# Designing a Minibinder for a Sulfurimonas Nucleotidyltransferase Family Protein

The target is a nucleotidyltransferase family protein from Sulfurimonas; the sequence shown may be one domain of it.

Target sequence: MTLNSIINFLHEHKDELKQDYYVEEIGVFGSYAKHQEKESSDIDFFVKFSQKSYRNLTRLYDYFEKAFGKKVDIITEHKNMRPSLRREIQSSIIYG

Starting binder sequence: HNPSSADLGEILEFLINGVPGFDNKPFVPFMKKLRALLEKLGLPEDKIKEVEEEIFKQFLEARDATDDADEKARRKGIKKLAKTIFEIVKKAFQ

Modelled complex:
């Protein structure tokens, strides 16, 4: 599993992610985006939902874990994210 | 109907030791464990869903309100979130 294959998956399923999973914007950050991933590494996503809910968050977790066969972590964009978290994400993010 | 004092005690113990702070990585695993506890205690599925949505809302607000560079503020915010979650859950059993 590589950054390029993840980004290609996001592009391939863009309409489904938008229409069925309420994903307005999505990017990969962290170890995969920095090319520092190990076999045990989670795939880190930053997501802006058009409709924020716990259900939509968990449905996307399940979709990605099935699709990638790996643990994922999804950081939900929110209006006033704390600056250190935003800086961490922005330092490496590659948008899908 | 109404939870026993033992049931409320079990919920409180879980929350005191379990609320993971404001990083998203541990939040969904924490919520899955909470769901399992609520199911064990007999809370109906529709009430569990309501609780989950309200907790998620409060988690995002707490995350945005808490200065992560100030350890005292983080610890205080975690305690406040735990109390808020307990009240949400307690109300759902009523």
């Amino acid at each position: 599993m590589t950054l390029n294959s993840i980004i290609n998956f996001l592009h391939e399923h863009k309409d489904e992610l938008k229409q069925d999973y309420y994903v307005e914007e999505i990017g990969v950050f962290g170890s995969y985006a920095k090319h520092q991933e190990k076999e045990s590494s989670d795939i880190d996503f930053f997501v802006k939902f058009s409709q924020k809910s716990y259900r939509n968050l968990t449905r996307l977790y399940d979709y990605f874990e099935k699709a990638f066969g790996k643990k994922v972590d999804i950081i939900t964009e929110h209006k006033n994210m704390r600056p250190s978290l935003r800086r961490e994400i922005q330092s490496s993010i590659i948008y899908g | 109907h109404n939870p026993s004092s033992a049931d409320l005690g079990e919920i409180l113990e879980f929350l005191i030791n379990g609320v993971p702070g404001f990083d998203n990585k541990p939040f969904v695993p924490f919520m899955k464990k909470l769901r399992a506890l609520l199911e064990k205690l007999g809370l109906p599925e529709d009430k569990i869903k309501e609780v989950e949505e309200e907790i998620f809302k409060q988690f995002l607000e707490a995350r945005d309100a808490t200065d992560d560079a100030d350890e005292k503020a983080r610890r205080k915010g975690i305690k406040k979130l735990a109390k808020t979650i307990f009240e949400i859950v307690k109300k759902a059993f009523q």

Every structure and every binding effect in this document is a computational prediction, not a measurement.

## 1. N24D

Is N24D, on the binder's helix 2, expected to be affinity-enhancing or affinity-reducing relative to the template (the best design so far, here the starting design)?

**Prediction:** Expected to be neither, so the template stays as it is. N24 hydrogen-bonds through its side chain to the backbone of target I74 and packs on I75. In the mutant, D24 still packs on I75 but hydrogen-bonds to T76, side chain and backbone, instead. One polar contact seems to replace another, which may be why little changes.

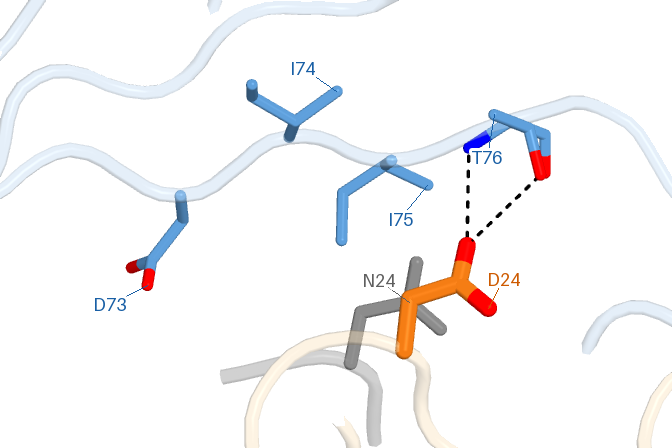
N24D, with the old side chain in gray, the new one in orange and target residues including I74, I75 and T76 in blue. In every panel, a dashed line is a polar contact in that particular model; the text follows the consensus of the predictions, so the two can differ.

## 2. F56Y

Thinking about F56Y in helix 3 of the binder. Worth it?

**Prediction:** Probably, yes. A gain in binding is predicted, and Y56 joins the template. F56 packs on target S53, Y54 and L57, and Y56 packs on the same three. The ring is kept and a hydroxyl is added, but that hydroxyl shows no hydrogen bond to the target. Nearby, binder L60 moves from H78 to K52, and R63 now bonds to the side chain of T76 rather than its backbone. These shifts don't clearly explain the gain.

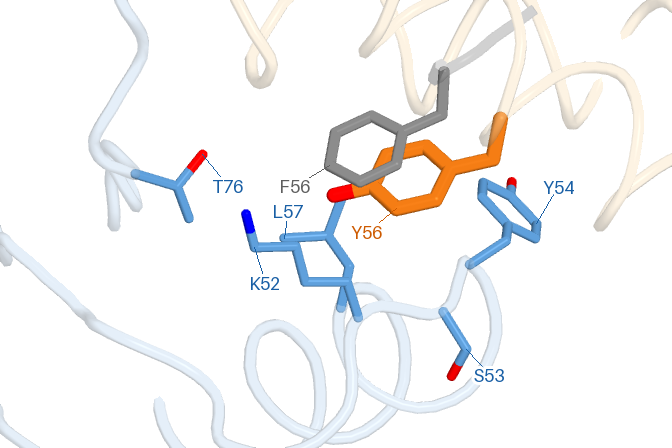
F56Y, shown with target residues including S53, Y54 and L57.

## 3. E53M

Which direction does binding move with E53M, also in helix 3?

**Prediction:** Downward, and by a large margin, so the template keeps E53. That glutamate packs on target S53 and Y54 and hydrogen-bonds to the backbone of Y54 and R55. M53 holds no steady contact with the target. Methionine's side chain is nonpolar and cannot replace those hydrogen bonds, which is the likely reason for the drop. Binder L60 also loses its packing on K52.

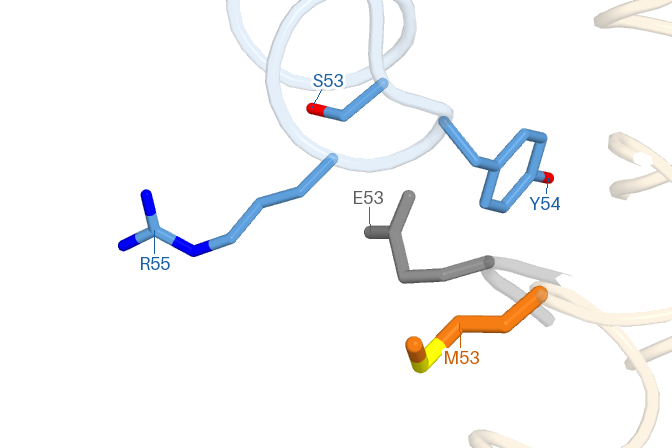
E53M, shown with target residues S53, Y54 and R55.

## 4. R74E

Is R74E, in the binder's helix 4, expected to be affinity-enhancing or affinity-reducing?

**Prediction:** Expected to be reducing; R74 remains in the template. Neither R74 nor E74 makes a steady contact with the target, so the effect appears to be indirect. In the mutant, binder D68 loses its salt bridge with target R82, while binder K25 trades a salt bridge with D42 for one with D44. The lost D68 bridge may contribute, though the contacts don't settle how position 74 causes it.

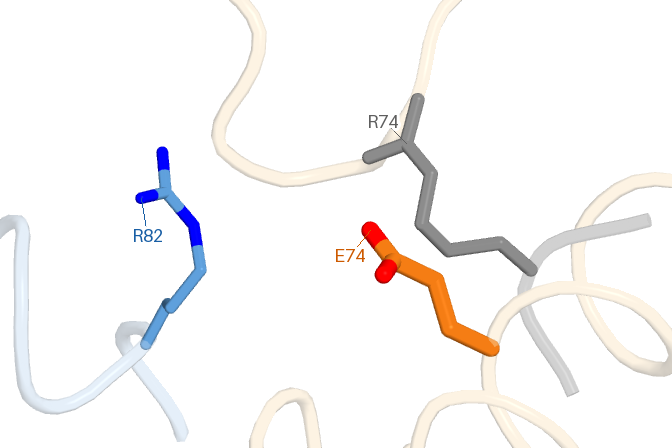
R74E, shown with target residue R82.

## 5. N24Y

Back to helix 2: thinking about N24Y for the binder. Worth it?

**Prediction:** Not for binding; no real change is expected, and N24 stays. In the current template, N24 packs on target L57 and hydrogen-bonds to the backbone of I74. Y24 gives up both and packs on D73, I75 and L85 instead. Binder K25 also loses its salt bridge with D42. The larger aromatic surface plausibly makes up for the lost polar contacts.

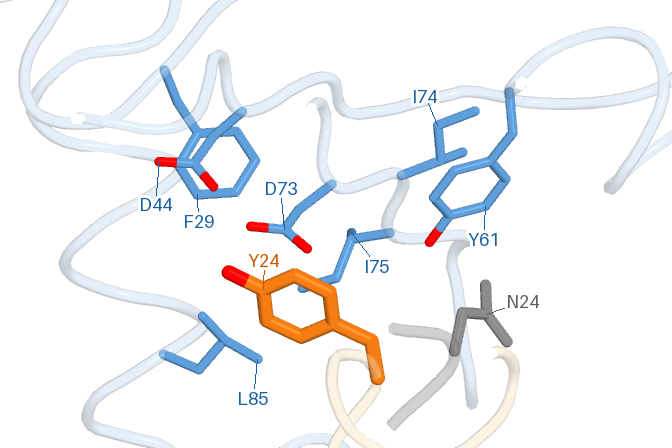
N24Y, shown with target residues including D73, I75 and L85.

## 6. N24K

Which direction does binding move with N24K, at the same position?

**Prediction:** Downward, so N24 stays in the template. The asparagine's packing on target L57 and its hydrogen bond to the I74 backbone both vanish. K24 instead sits near target R82, and both side chains are positively charged. Repulsion between them, added to the lost contacts, is a reasonable explanation.

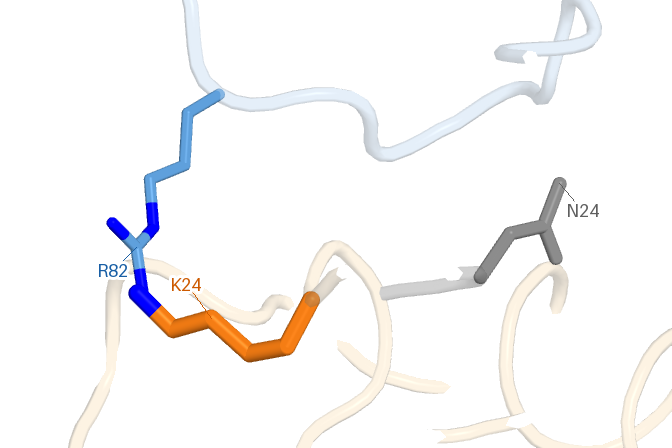
N24K, with the old binder laid onto the new pose and target residue R82 drawn.

## 7. E53R

Is E53R, in helix 3, expected to be affinity-enhancing or affinity-reducing?

**Prediction:** Expected to be reducing; the template keeps E53. R53 makes no steady contact with the target, so the glutamate's packing on S53 and Y54 and its hydrogen bonds to the backbone of Y54 and R55 are all gone. Arginine is polar, but it is longer than glutamate and carries the opposite charge, which probably suits this spot poorly with target K52 and R55 close by in sequence.

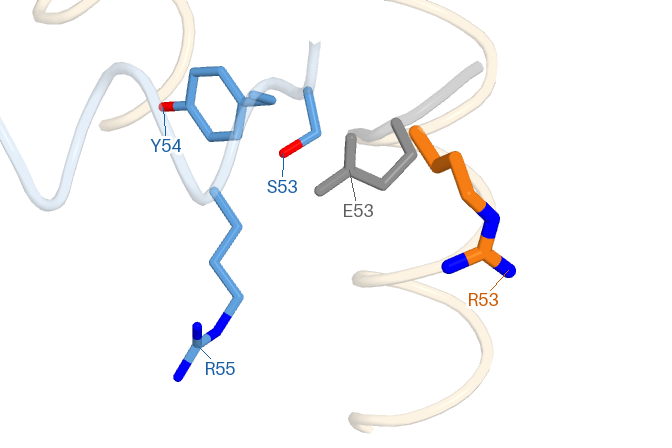
E53R, shown with target residues S53, Y54 and R55.

## 8. E53Q

Thinking about E53Q, a much gentler change at that position. Worth it?

**Prediction:** Probably not; binding is predicted to fall, and E53 is retained. Q53 is close in size to glutamate but uncharged. It still packs on target S53 and hydrogen-bonds to the backbone of Y54, yet it loses the bond to the R55 backbone and the packing on Y54. The missing negative charge may explain the weaker hold.

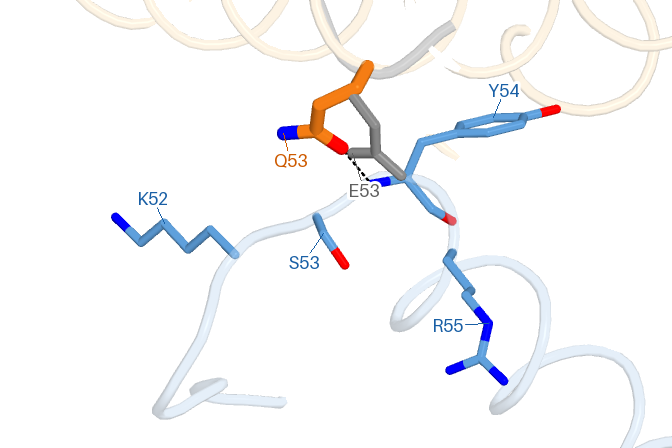
E53Q, shown with target residues including S53, Y54 and R55.

## 9. D70P

Which direction does binding move with D70P, in the loop between helices 3 and 4 of the binder?

**Prediction:** Upward, and P70 enters the template alongside Y56. Neither D70 nor P70 touches the target, so any benefit must come indirectly. In the mutant, binder D67 packs on target H78 and forms a salt bridge with R82, a bridge that D68 held before. Binder R63 also gains a hydrogen bond to H78. Proline is more rigid than aspartate and may favor this loop arrangement, but that remains an inference.

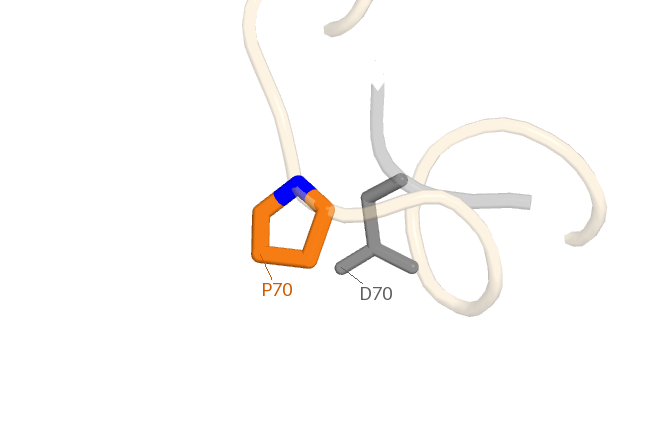
D70P, where no target residue is close enough to be drawn.

## 10. D68Q

Is D68Q, in the same loop, expected to be affinity-enhancing or affinity-reducing?

**Prediction:** Expected to be reducing; D68 stays. In the new template, D68 packs on target N80 and pairs with it backbone to backbone. Q68 still packs there, and its side chain hydrogen-bonds to the backbone of N80 and M81, but the backbone pairing is lost. So are the bonds from binder R63 and D64 to the backbone of E77 and K79. The new side-chain bonds apparently don't compensate.

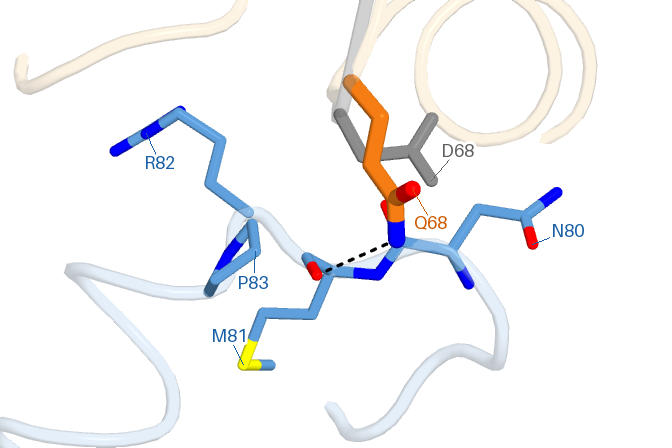
D68Q, shown with target residues including N80 and M81.

## 11. D68L

Thinking about D68L, a greasy side chain at that loop position. Worth it?

**Prediction:** Probably not; binding is predicted to fall, and the template is unchanged. L68 packs on target N80 and P83, so it gains a hydrophobic contact. It loses the backbone pairing with N80, however, and binder D67 no longer packs on H78. The extra packing seems to be worth less than what it displaces.

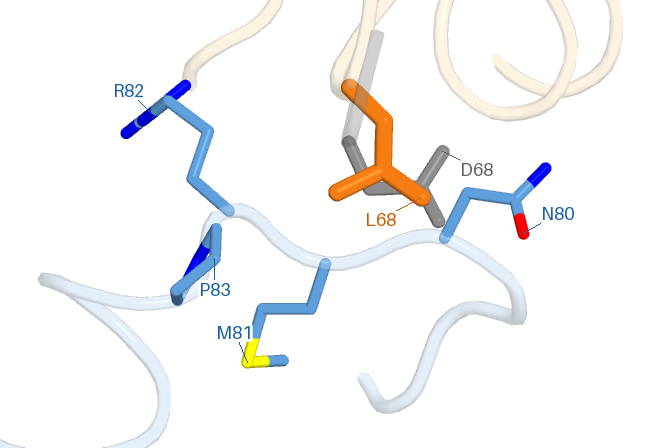
D68L, shown with target residues including N80 and P83.

## 12. D68G

Which direction does binding move with D68G, which removes the side chain altogether?

**Prediction:** Nowhere; it stays about flat, and D68 remains in the template. G68 loses the packing on target N80 but keeps the backbone-to-backbone hydrogen bond. Binder A65 adds a backbone hydrogen bond to N80, while D67 stops packing on H78. Since the two weaker mutants here both lose the backbone pairing, that pairing probably matters more than the aspartate side chain.

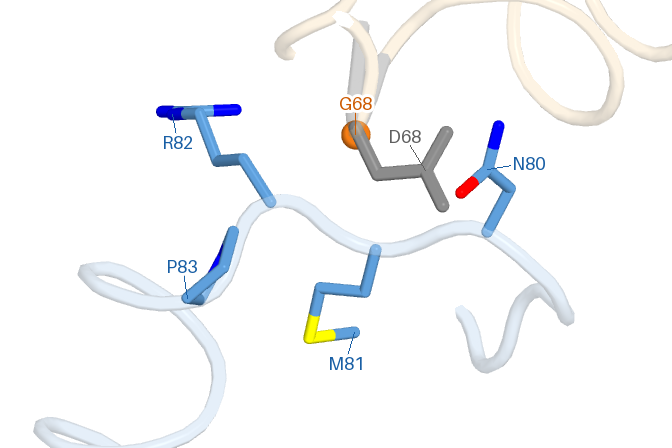
D68G, shown with target residues including N80 and M81.

## 13. E45D

Is E45D, in helix 3, expected to be affinity-enhancing or affinity-reducing?

**Prediction:** Expected to be neither; E45 stays. Neither side chain has a steady contact with the target, and the mutation keeps the negative charge while shortening the side chain slightly. With no contact at stake, a flat result is unsurprising.

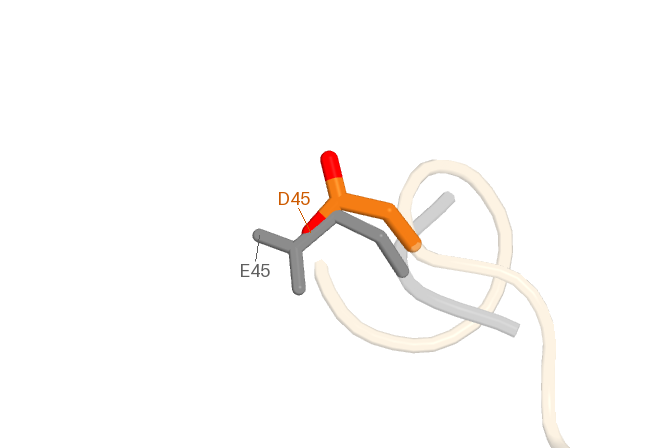
E45D, where no target residue is close enough to be drawn.

## 14. P3A

Thinking about P3A, in the binder's helix 1. Worth it?

**Prediction:** Not for binding; no real change is expected, and P3 stays in the template. This position makes no steady contact with the target before or after the mutation. Any effect on the binder's own folding is a separate matter that the contacts don't address.

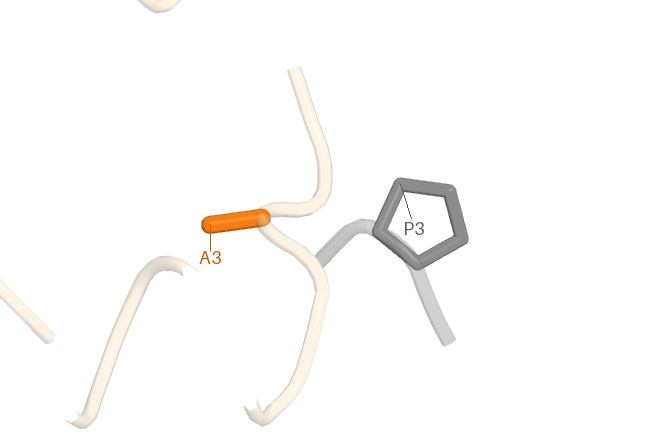
P3A, with the old binder laid onto the new pose and no target residue close enough to be drawn.

## 15. V28Y

Which direction does binding move with V28Y, in helix 2?

**Prediction:** Downward; the template keeps V28. Valine packs on target Y61 alone, whereas Y28 packs on Y54, T58 and Y61. By contacts alone the mutant looks better, so they don't explain the drop. Perhaps the much bulkier ring fits this space at some cost.

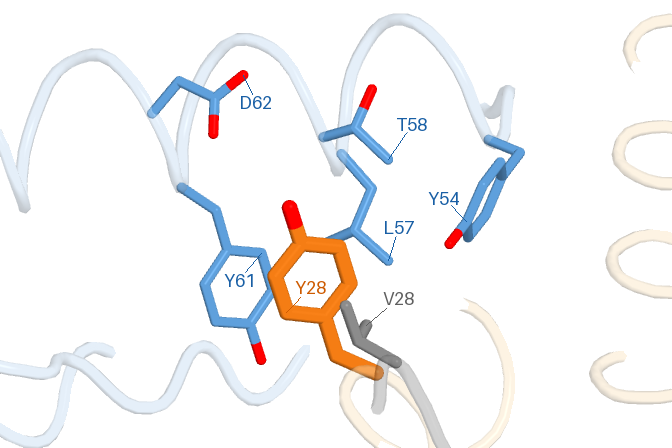
V28Y, shown with target residues including Y54, T58 and Y61.

## 16. K25S

Is K25S, also in helix 2, expected to be affinity-enhancing or affinity-reducing?

**Prediction:** Expected to be reducing; K25 stays. The lysine forms a salt bridge with target D42, packs on D73 and hydrogen-bonds to D73 through its backbone. S25 keeps only slight contact with D73. Serine is short and uncharged, so it cannot replace the salt bridge, a likely part of the loss.

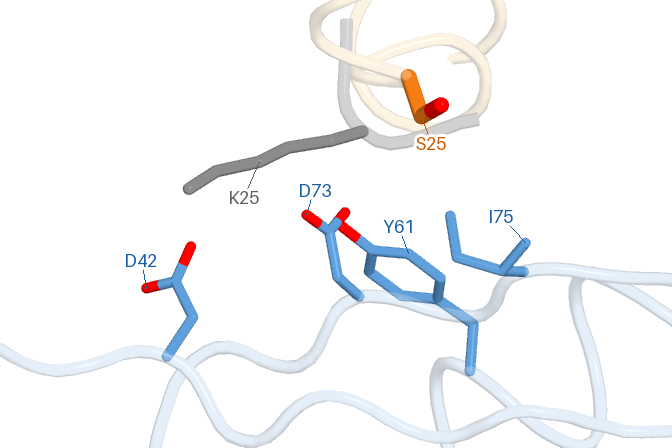
K25S, shown with target residues including D42 and D73.

## 17. D67P

Thinking about D67P, in the loop after helix 3. Worth it?

**Prediction:** Probably not; binding is predicted to fall sharply, and D67 stays. The aspartate packs on target H78 and R82, forms a salt bridge with R82 and hydrogen-bonds to its backbone. P67 has no steady target contact, and binder D64 loses its contacts with K79. Proline's side chain has no charge to offer R82, which plausibly accounts for much of the drop.

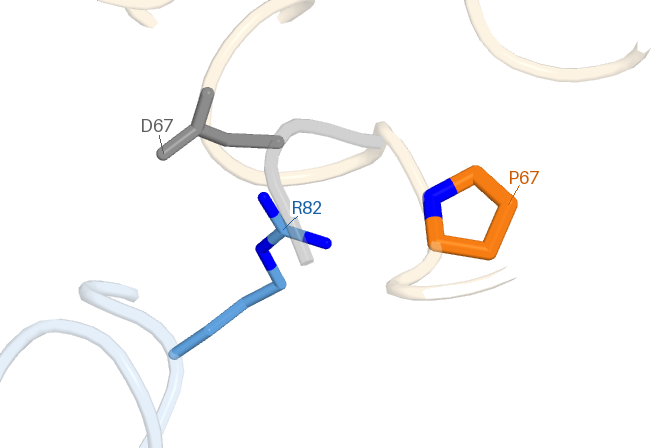
D67P, with the old binder laid onto the new pose and target residue R82 drawn.

## 18. Y56Q

Which direction does binding move with Y56Q, in helix 3?

**Prediction:** Downward, by a large margin; Y56 stays. The tyrosine packs on target S53, Y54 and L57. For the mutant, the modelling does not settle on a reliable binding arrangement, so its contacts cannot be compared. Glutamine lacks an aromatic ring, and losing that packing surface is the probable cause.

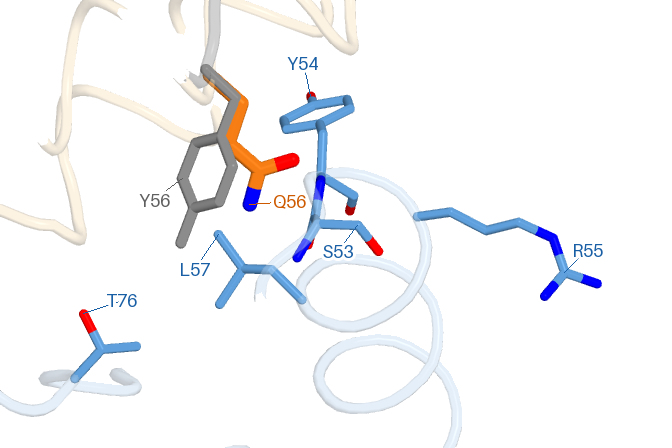
Y56Q, with the variant laid onto the earlier design's pose and target residues including S53, Y54 and L57 drawn.

## 19. R63A

Is R63A, in helix 3, expected to be affinity-enhancing or affinity-reducing?

**Prediction:** Expected to be strongly reducing; R63 stays. Arginine's side chain hydrogen-bonds to target T76 and H78 and to the backbone of E77, and it packs on H78. A63 keeps the packing and gains a backbone hydrogen bond to N80, but alanine's small nonpolar side chain cannot form the other bonds. Their loss likely explains the result.

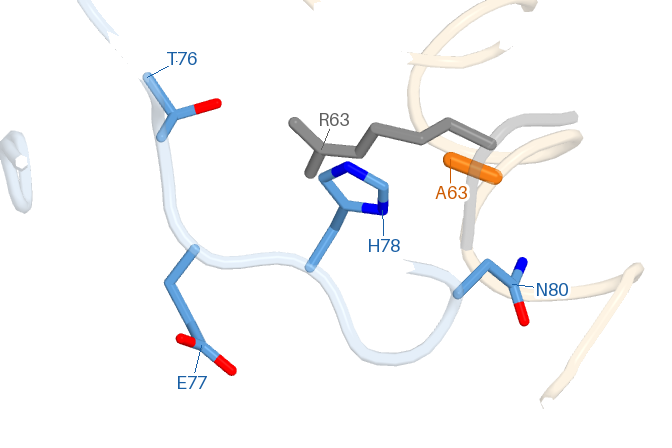
R63A, shown with target residues T76, E77, H78 and N80.

## The final design

The best design overall is the starting binder with F56Y + D70P. It is predicted to bind far better than the start.

Final binder sequence: HNPSSADLGEILEFLINGVPGFDNKPFVPFMKKLRALLEKLGLPEDKIKEVEEEIYKQFLEARDATDDAPEKARRKGIKKLAKTIFEIVKKAFQ

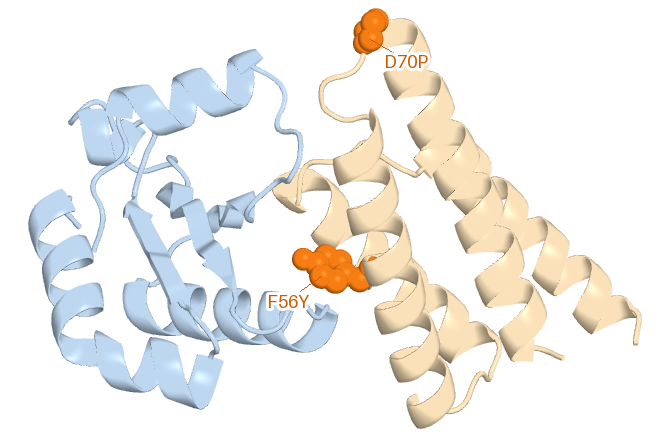
The whole final complex, with the target in pale blue, the binder in pale orange and the side chains that differ from the start as orange spheres.

## What this target wants from a binder

The predictions favor an aromatic side chain at binder position 56, against target S53, Y54 and L57: tyrosine ranks above phenylalanine, and glutamine fails badly. Beside it, position 53 favors glutamate, which reaches the backbone of Y54 and R55. Methionine, arginine and even glutamine are all predicted to be worse.

Around target T76 to R82, polar and charged groups carry the interface. Position 63 favors arginine over alanine, and position 67 favors an acid facing R82 over proline. At position 68, the backbone pairing with N80 appears to be the feature to protect: glycine keeps it and holds level, while glutamine and leucine lose it and fall.

On helix 2, position 25 favors lysine, opposite the acidic D42, over serine. Position 24 tolerates asparagine, aspartate or tyrosine, but not lysine, which sits near R82. Position 28 favors valine over tyrosine, despite the latter's wider contacts.

Positions without target contact can still matter. Proline at 70 is predicted to help and glutamate at 74 to hurt, for reasons only partly visible, while the small changes at 3 and 45 do nothing notable. Above all, the predictions advise against giving up established hydrogen bonds or salt bridges without an equal replacement, and against judging a mutation by its number of contacts alone.